Researcher: Charged groups give up water reluctantly, while nonpolar ones tend to be buried. This site on the PID domain of the Fe65 homolog from Caenorhabditis elegans has both, and an antibody Fv has to accommodate them together. Numbering runs sequentially along each chain.

The target: VRFAVRSLGWTDISEDELTAEKSSRAVNRAIVDLTTRSDIDSIPKWGDGRELIMELDDNELALLDPDSMNVIHSERIQAIRVWGVGRDNGRDFAYVSRDRGTRRFMCHVFRCDTSAKTIANTLRDIC

The starting Fv: VH: EVQLVQSGAEVKKPGASVKVSCKASGYTFTRYNMHWVRQAPGQGLEWIGYINPYLGRITYARKFQGRVTMTADTSTSTVYMELSSLRSEDTAVYYCARSNRVSSNELAYWGQGTLVTVSS VL: DVQVTQSPSSLSASVGDRVTITCRSSQSLLDYDGVNYLSWYLHKPGKAPQLLIYEASNRASGVPDRFSGSGSGTDFTLTISSLQPEDFATYYCQQDYDGPFTFGQGTKVEIK

Computed backbone of the complex, before any changes:
Amino acid sequence: VRFAVRSLGWTDISEDELTAEKSSRAVNRAIVDLTTRSDIDSIPKWGDGRELIMELDDNELALLDPDSMNVIHSERIQAIRVWGVGRDNGRDFAYVSRDRGTRRFMCHVFRCDTSAKTIANTLRDIC
Amino acid sequence: EVQLVQSGAEVKKPGASVKVSCKASGYTFTRYNMHWVRQAPGQGLEWIGYINPYLGRITYARKFQGRVTMTADTSTSTVYMELSSLRSEDTAVYYCARSNRVSSNELAYWGQGTLVTVSS
Amino acid sequence: DVQVTQSPSSLSASVGDRVTITCRSSQSLLDYDGVNYLSWYLHKPGKAPQLLIYEASNRASGVPDRFSGSGSGTDFTLTISSLQPEDFATYYCQQDYDGPFTFGQGTKVEIK
């Protein structure tokens, strides 16, 4: 299934914030930080608010360029540690996975064309 | 058919820089990370780093931090690795390699290798 | 950095022999997703390395079924059930659990 999203970038998240007790707050802080910042030039290329397609299947979350349908980035769904919807804007979605190159957890944030709850429910149902 | 074609052998003097190219074909270039691995004579394989060619996101092994630069040109489907301040121990065959799957880092497709020789 | 160490450094074997190579990691390569982040490669002089096994036990496309991988956590094994003439090469394990993605020092398999 596919969703239209805009990538707002990513930020590091400490592993000790990824407990059941803390993770919702940590994810929502990342959403607030990335949705309210005024300078996107400090964000890597695809985090510049560019329109993407998020594709979910049983095994993968993939980010596609809507013009070419090329896969720009993907995650195994089993490697997604947590995800969440923005408290302030129901179109904001984020997921957390470990970057294997740096071992740091990265929180990736998106603004969705539709309700981010639909994405979150899809992930829940796959898992 | 996935192909990775590297630039030709190079001979350099200590203190110089080298830039090796790796041109990709047969797949969606921006979909996969590109890694660089080297093997010095009589030594094992050594991982140097990788680049995500769409994101520009880079990770280098600590040993090479400050001396290596990786770039990608999506218009030509080409990745570059530049190594500066060359020493004789940088003499090696340098390989580009692509991951097996979009979400993984095991290296299924390899370039033919580029011999870089550093000698006075 | 995560280190991986192979044993033995070299071995001599005959065609048809069962060959076993071990790889030991300085820390567990098993992550929260249930996957062991370890791969095995074959490398011959003058050729690029070839991926044999990924995620500890999955054969890569086109790899003969005489090659198998096993193990979990810190201890891993590559087995060649019946050595063929084309299998004389150097074998490497590699972890991709945490960067830098380190290789073992290699195991040279020589014909006897």
């Amino acid at each position: 299934v596919r969703f239209a999203v805009r990538s707002l970038g990513w930020t590091d998240i400490s592993e000790d914030e990824l407990t059941a007790e803390k993770s919702s707050r940590a994810v929502n802080r990342a959403i607030v930080d990335l949705t309210t910042r005024s300078d996107i030039d400090s964000i890597p290329k695809w985090g510049d608010g560019r329109e993407l397609i998020m594709e979910l299947d049983d095994n993968e979350l993939a980010l596609l360029d809507p013009d070419s349908m090329n896969v720009i980035h993907s995650e195994r769904i089993q490697a997604i540690r947590v995800w969440g919807v923005g408290r302030d804007n129901g179109r904001d979605f984020a997921y957390v996975s470990r970057d294997r190159g740096t071992r740091r957890f990265m929180c990736h944030v998106f603004r969705c064309d539709t309700s981010a709850k639909t994405i979150a429910n899809t992930l829940r149902d796959i898992c | 058919e996935v192909q990775l074609v590297q630039s030709g052998a190079e001979v350099k003097k200590p203190g110089a820089s080298v830039k090796v190219s790796c041109k990709a074909s047969g797949y969606t270039f921006t979909r996969y990370n590109m890694h660089w691995v080297r093997q010095a004579p009589g030594q094992g394989l050594e991982w140097i780093g990788y680049i995500n060619p769409y994101l520009g996101r880079i990770t280098y092994a600590r040993k090479f931090q400050g001396r290596v630069t990786m770039t990608a040109d999506t218009s030509t489907s080409t990745v570059y690795m530049e190594l500066s301040s060359l020493r004789s121990e940088d003499t090696a065959v340098y390989y580009c390699a692509r991951s097996n799957r979009v979400s993984s880092n095991e290296l299924a497709y390899w370039g033919q290798g580029t011999l870089v020789t550093v000698s006075s | 950095d995560v280190q991986v160490t192979q044993s033995p450094s070299s071995l001599s074997a005959s065609v048809g022999d069962r060959v076993t190579i071990t790889c030991r990691s300085s820390q567990s390569l098993l992550d929260y997703d249930g996957v062991n982040y370890l791969s095995w490669y074959l490398h011959k002089p003058g050729k690029a390395p070839q991926l044999l096994i990924y995620e500890a036990s999955n054969r890569a496309s086109g790899v003969p079924d005489r090659f198998s991988g096993s193990g979990s956590g810190t201890d891993f094994t590559l087995t060649i059930s019946s050595l063929q003439p084309e299998d004389f090469a150097t074998y490497y394990c590699q972890q991709d659990y945490d960067g830098p993605f380190t290789f073992g020092q290699g195991t040279k398999v020589e014909i006897k």

Modeller: Every structure and binding effect here comes from computer prediction, not from a laboratory test. Each design is compared with the baseline, meaning the best one so far.

Researcher: In VL, D98 lies against target R103 and forms a salt bridge with it. What does D to Q at position 98 do?

Modeller: The predicted effect is negative, so D98 stays. The complex has no reliable pose from which to read new contacts. Glutamine is polar but uncharged, which suggests that the lost attraction to arginine matters.

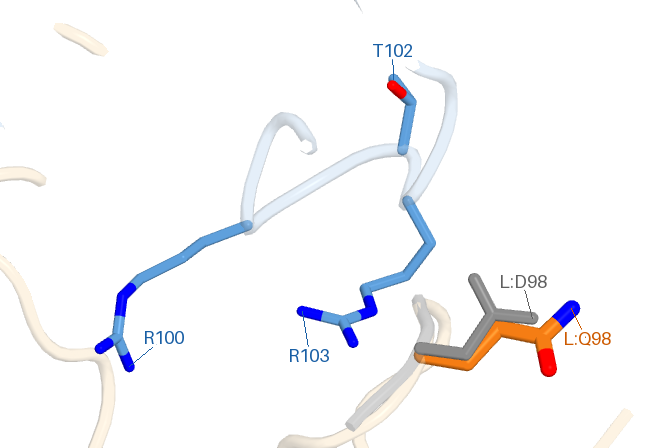
D to Q at VL position 98, with the old side chain in gray, the new one in orange, and target R100, T102 and R103 in blue. Here and below, any dashes link polar atoms that lie close in one sampled model; only those that persist from model to model count as bonds in the text.

Researcher: VL D33 pairs with the charge of target R76 and rests on Q78. How about D to Y at position 33?

Modeller: That design is predicted to bind worse and is set aside. Its placement on the target is uncertain. The missing charge or the bulk of the ring could be responsible, and this mutation cannot separate them.

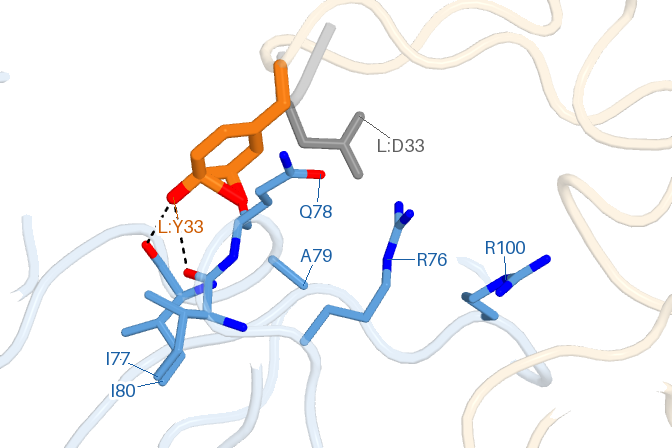
D to Y at VL position 33, with target R76, Q78, A79 and R100 among the residues drawn.

Researcher: VL F101 only grazes target R100 and G101. What happens with F to D at position 101?

Modeller: It is expected to reduce affinity, so the starting design remains the baseline. No dependable pose emerges. An acid near an arginine can be attractive, but the phenylalanine may support the antibody's own loops in a way aspartate cannot.

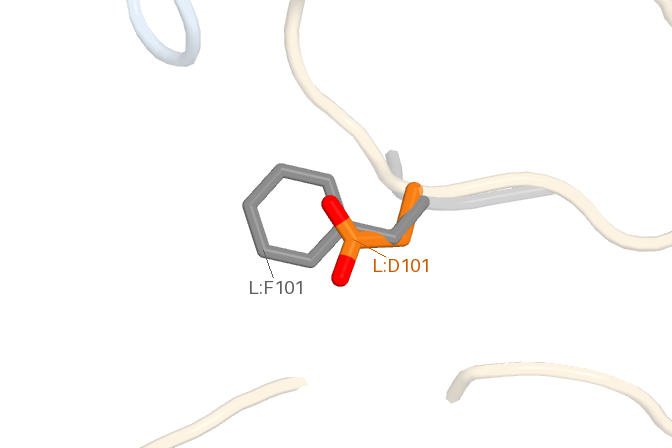
F to D at VL position 101, with the old binder laid onto the new pose and no target residue near enough to draw.

Researcher: VH R31 leans on target V71. What about R to S at position 31?

Modeller: This design is predicted to bind far better and becomes the baseline. S31 hydrogen-bonds to the backbone of target V71. Elsewhere, VH V102 now meets target V71 and H73, and VH S103 hydrogen-bonds to H73. Replacing a long, charged side chain with a short hydroxyl probably lets the VH loops settle against this strand.

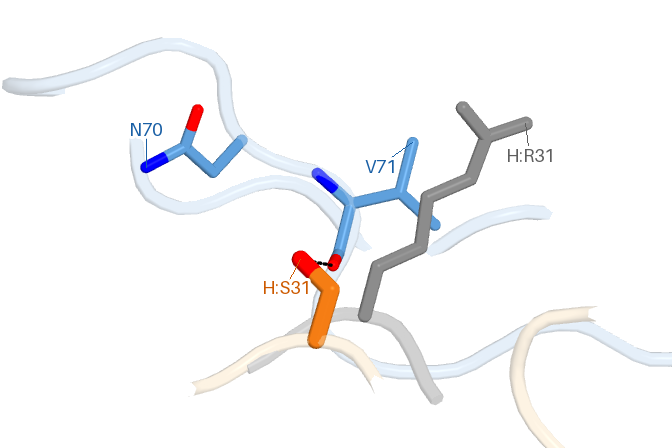
R to S at VH position 31, beside target N70 and V71.

Researcher: VL G99 has no consistent contact with the target. Does G to V at position 99 matter?

Modeller: The predicted effect is positive, and the valine is carried forward. It only brushes target G101, which hardly explains the gain. Valine allows fewer backbone shapes than glycine, so it may steady CDR-L3.

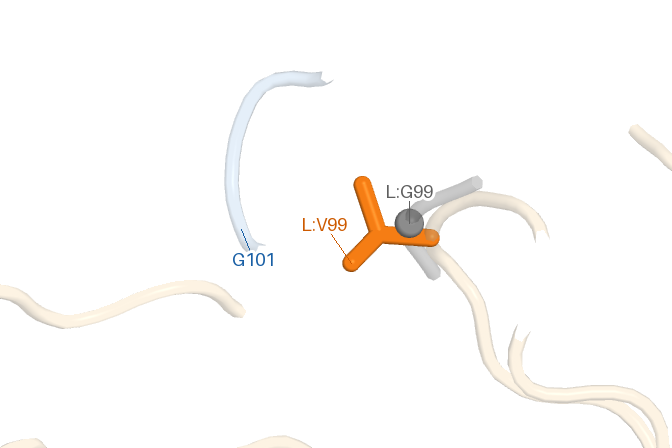
G to V at VL position 99, beside target G101.

Researcher: VH L107 also lacks a steady target contact. What comes of L to S at position 107?

Modeller: Predicted binding is worse, and leucine stays. The serine makes no steady contact either. Elsewhere, VH Y50 gains a hydrogen bond to the backbone of target G101, VH Y54 meets target G47, and VL D33 forms a salt bridge with target R100. Those gains do not explain the decline. Perhaps leucine supports the base of CDR-H3.

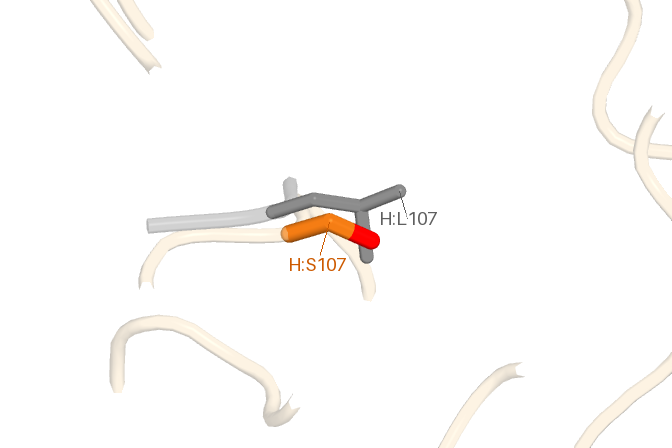
L to S at VH position 107, with no target residue close enough to show.

Researcher: VH L55 sits against target W10 and W46. How does L to M at position 55 fare?

Modeller: The predicted effect is about neutral, so the baseline keeps leucine. Methionine touches both tryptophans, as suits another nonpolar side chain of similar size. VL D33 gains a salt bridge to target R100, while VH S103 loses its hydrogen bond to target H73 and VL E55 its salt bridge to target R76.

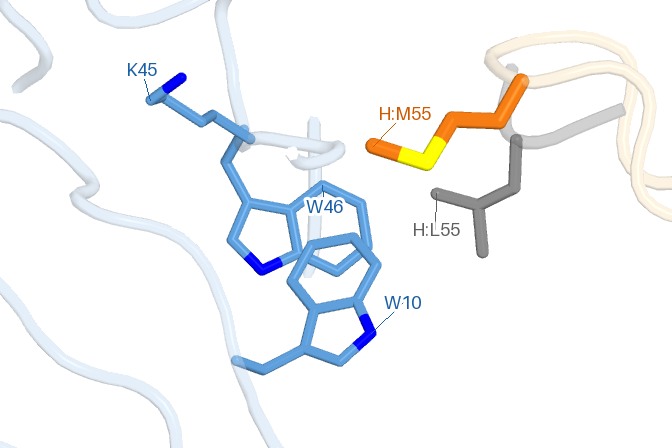
L to M at VH position 55, with target W10, K45 and W46.

Researcher: VL Y32 nestles among target A79, R81, R98 and F105, hydrogen-bonding to the backbones of A79 and R98. What about Y to K at position 32?

Modeller: That is expected to reduce affinity greatly, and tyrosine is retained. The resulting pose is too uncertain to interpret. Lysine probably cannot replace the ring's broad packing and its well-placed hydroxyl, and it brings positive charge toward the target's arginines.

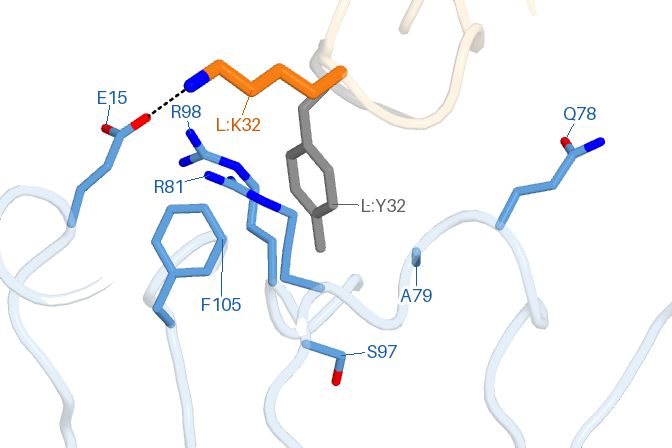
Y to K at VL position 32, with target residues including A79, R81, R98 and F105.

Researcher: VH S103 hydrogen-bonds to target H73 and to the backbone of S74. What does S to N at position 103 give?

Modeller: It is expected to enhance affinity, so it joins the baseline. N103 keeps the bond to the S74 backbone and packs against H73 instead of hydrogen-bonding to it. The backbone of VL D33 also gains a hydrogen bond to target Q78. The larger amide may fill this space better while still satisfying the target's backbone.

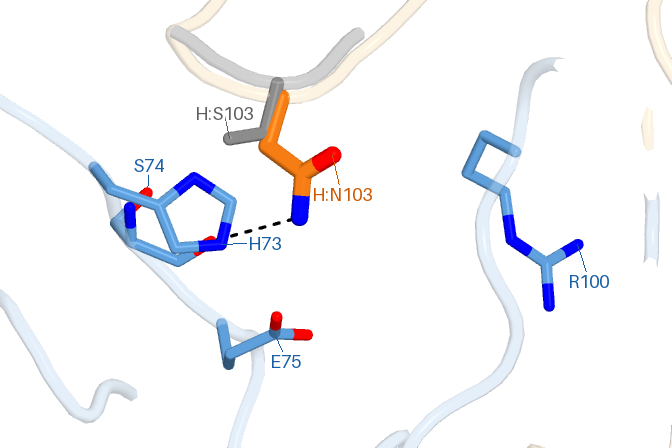
S to N at VH position 103, with target H73, S74, E75 and R100.

Researcher: VL Y97 lies along target R103 and hydrogen-bonds to it through both side chain and backbone. And with Y to E at position 97?

Modeller: The design is predicted to bind worse and is not kept. E97 retains the backbone bond and forms salt bridges with target R100 and R103. However, VL D31 loses its packing on target R98 and its salt bridge to R103, and VL Y37 loses its hydrogen bond to target R100. The new acid may compete for arginines that already have partners, while giving up the ring's packing.

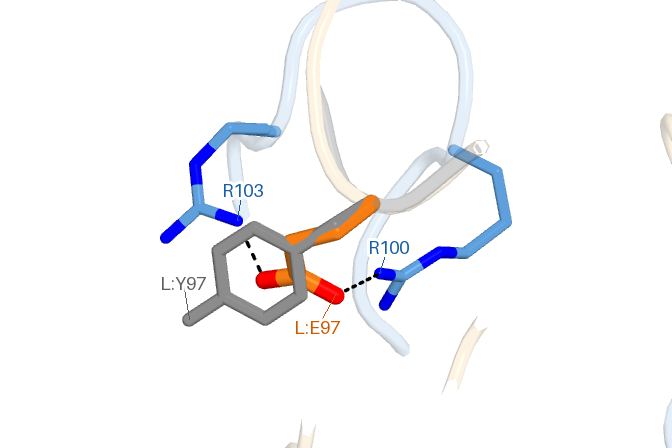
Y to E at VL position 97, beside target R100 and R103.

Researcher: Back to VH L55, which rests on target W10 and W46. What about L to E at position 55?

Modeller: The predicted effect is slightly negative, so leucine remains. E55 leaves the tryptophans for target K45, and VH R57 comes near that lysine's like charge. Among other shifts, VH T28 loses its hydrogen bond to target N70. Taken with the methionine result, this suggests a mild preference for a nonpolar side chain here.

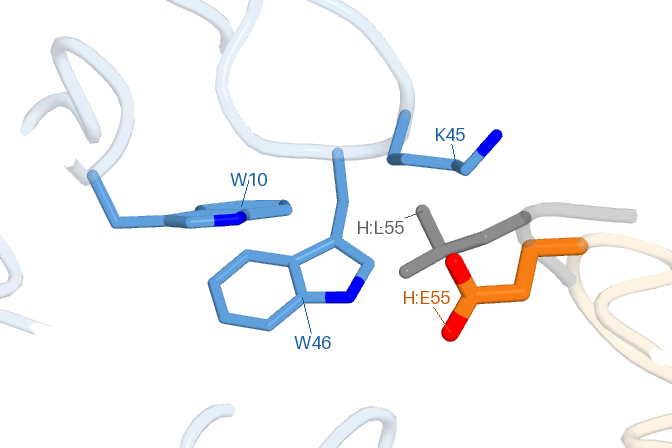
L to E at VH position 55, with target W10, K45 and W46.

Researcher: VH V102 contacts target V71 and H73. How does V to F at position 102 compare?

Modeller: It is expected to reduce affinity, and the baseline holds. F102 touches target V71 and S74. Its neighbour, VH N103, loses the bond to the S74 backbone and engages target E75 and R100. The ring seems to displace the loop from its fit along the strand.

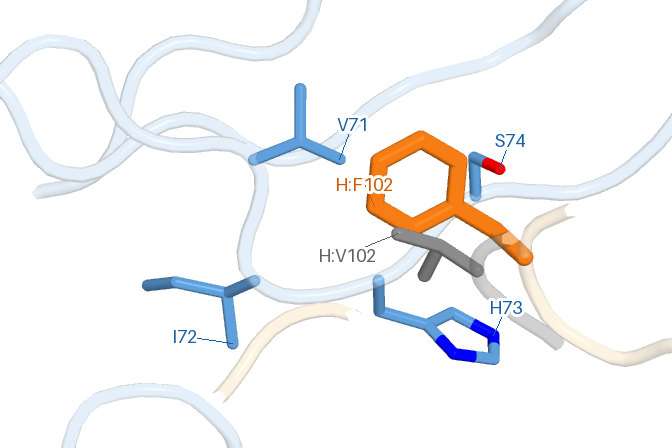
V to F at VH position 102, along target V71, I72, H73 and S74.

Researcher: VH T28 touches target N70 and hydrogen-bonds to it. What follows from T to N at position 28?

Modeller: The predicted effect is negative, so threonine stays. N28 makes the same kinds of contact with N70, leaving no clear local explanation. Farther off, VH Y54 trades its bond to the backbone of target G47 for contacts with K45 and R50, and VH R101 gains a salt bridge to target E60. A shift in how VH sits may be the cost.

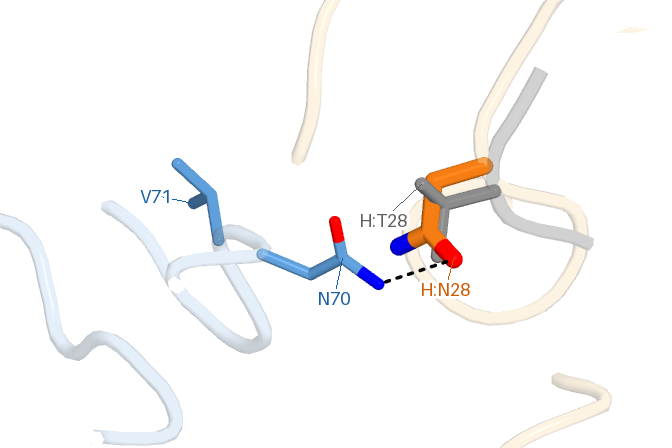
T to N at VH position 28, beside target N70 and V71.

Researcher: VH P53 makes no lasting contact with the target. What about P to L at position 53?

Modeller: Predicted binding is essentially unchanged, and proline is kept. L53 just reaches target P44, K45 and W46. VH T30 picks up target W46 as VH L55 loses it, and VH S31 meets target I72. Meanwhile, VH Y54 loses its bond to target G47 and VH R57 its salt bridge to target D99. The gains and losses may cancel.

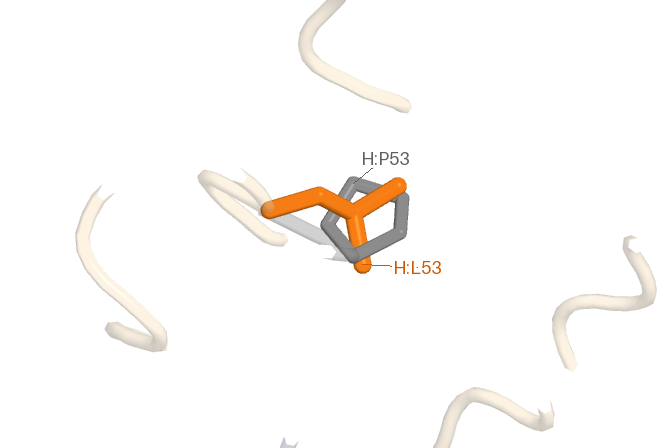
P to L at VH position 53, with the old binder superimposed on the new pose and no target residue within drawing range.

Researcher: Which design is best overall?

Modeller: The one combining R to S at VH position 31, S to N at VH position 103 and G to V at VL position 99. It is predicted to bind far better than the start, with a confidently modelled interface.

Its sequence: VH: EVQLVQSGAEVKKPGASVKVSCKASGYTFTSYNMHWVRQAPGQGLEWIGYINPYLGRITYARKFQGRVTMTADTSTSTVYMELSSLRSEDTAVYYCARSNRVNSNELAYWGQGTLVTVSS VL: DVQVTQSPSSLSASVGDRVTITCRSSQSLLDYDGVNYLSWYLHKPGKAPQLLIYEASNRASGVPDRFSGSGSGTDFTLTISSLQPEDFATYYCQQDYDVPFTFGQGTKVEIK

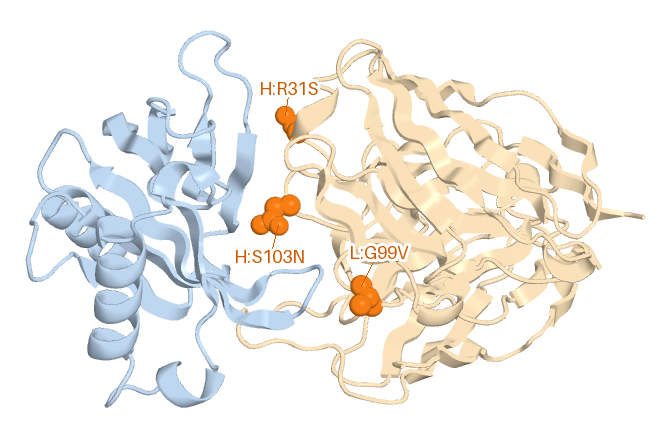
The whole final complex, with the target in pale blue, the binder in pale orange and side chains that differ from the start as orange spheres.

Researcher: So what does this target want from a binder?

Modeller: On the arginine-rich side, the predictions favor acids working alongside tyrosines. VL D31 pairs with target R98, R100 and R103, and VL E55 with target R76, though neither acid is varied here. VL D33 and D98 each outperform the uncharged replacement tried, even though neither holds a salt bridge in the final model. VL Y97 and especially Y32 supply both packing and hydrogen bonds.

Along target N70 to S74, the predictions favor compact VH side chains: threonine at 28, valine at 102, and serine at 31 and asparagine at 103 to bond with the target's backbone. Leucine or methionine at VH 55 suits the target's tryptophans. Nonpolar residues are also favored at VL 99, VL 101 and VH 107, possibly as loop support.

They argue against long positive side chains at VH 31 and VL 32, a bulky ring at VH 102, and trading an aromatic residue for an acid merely because a target arginine is near.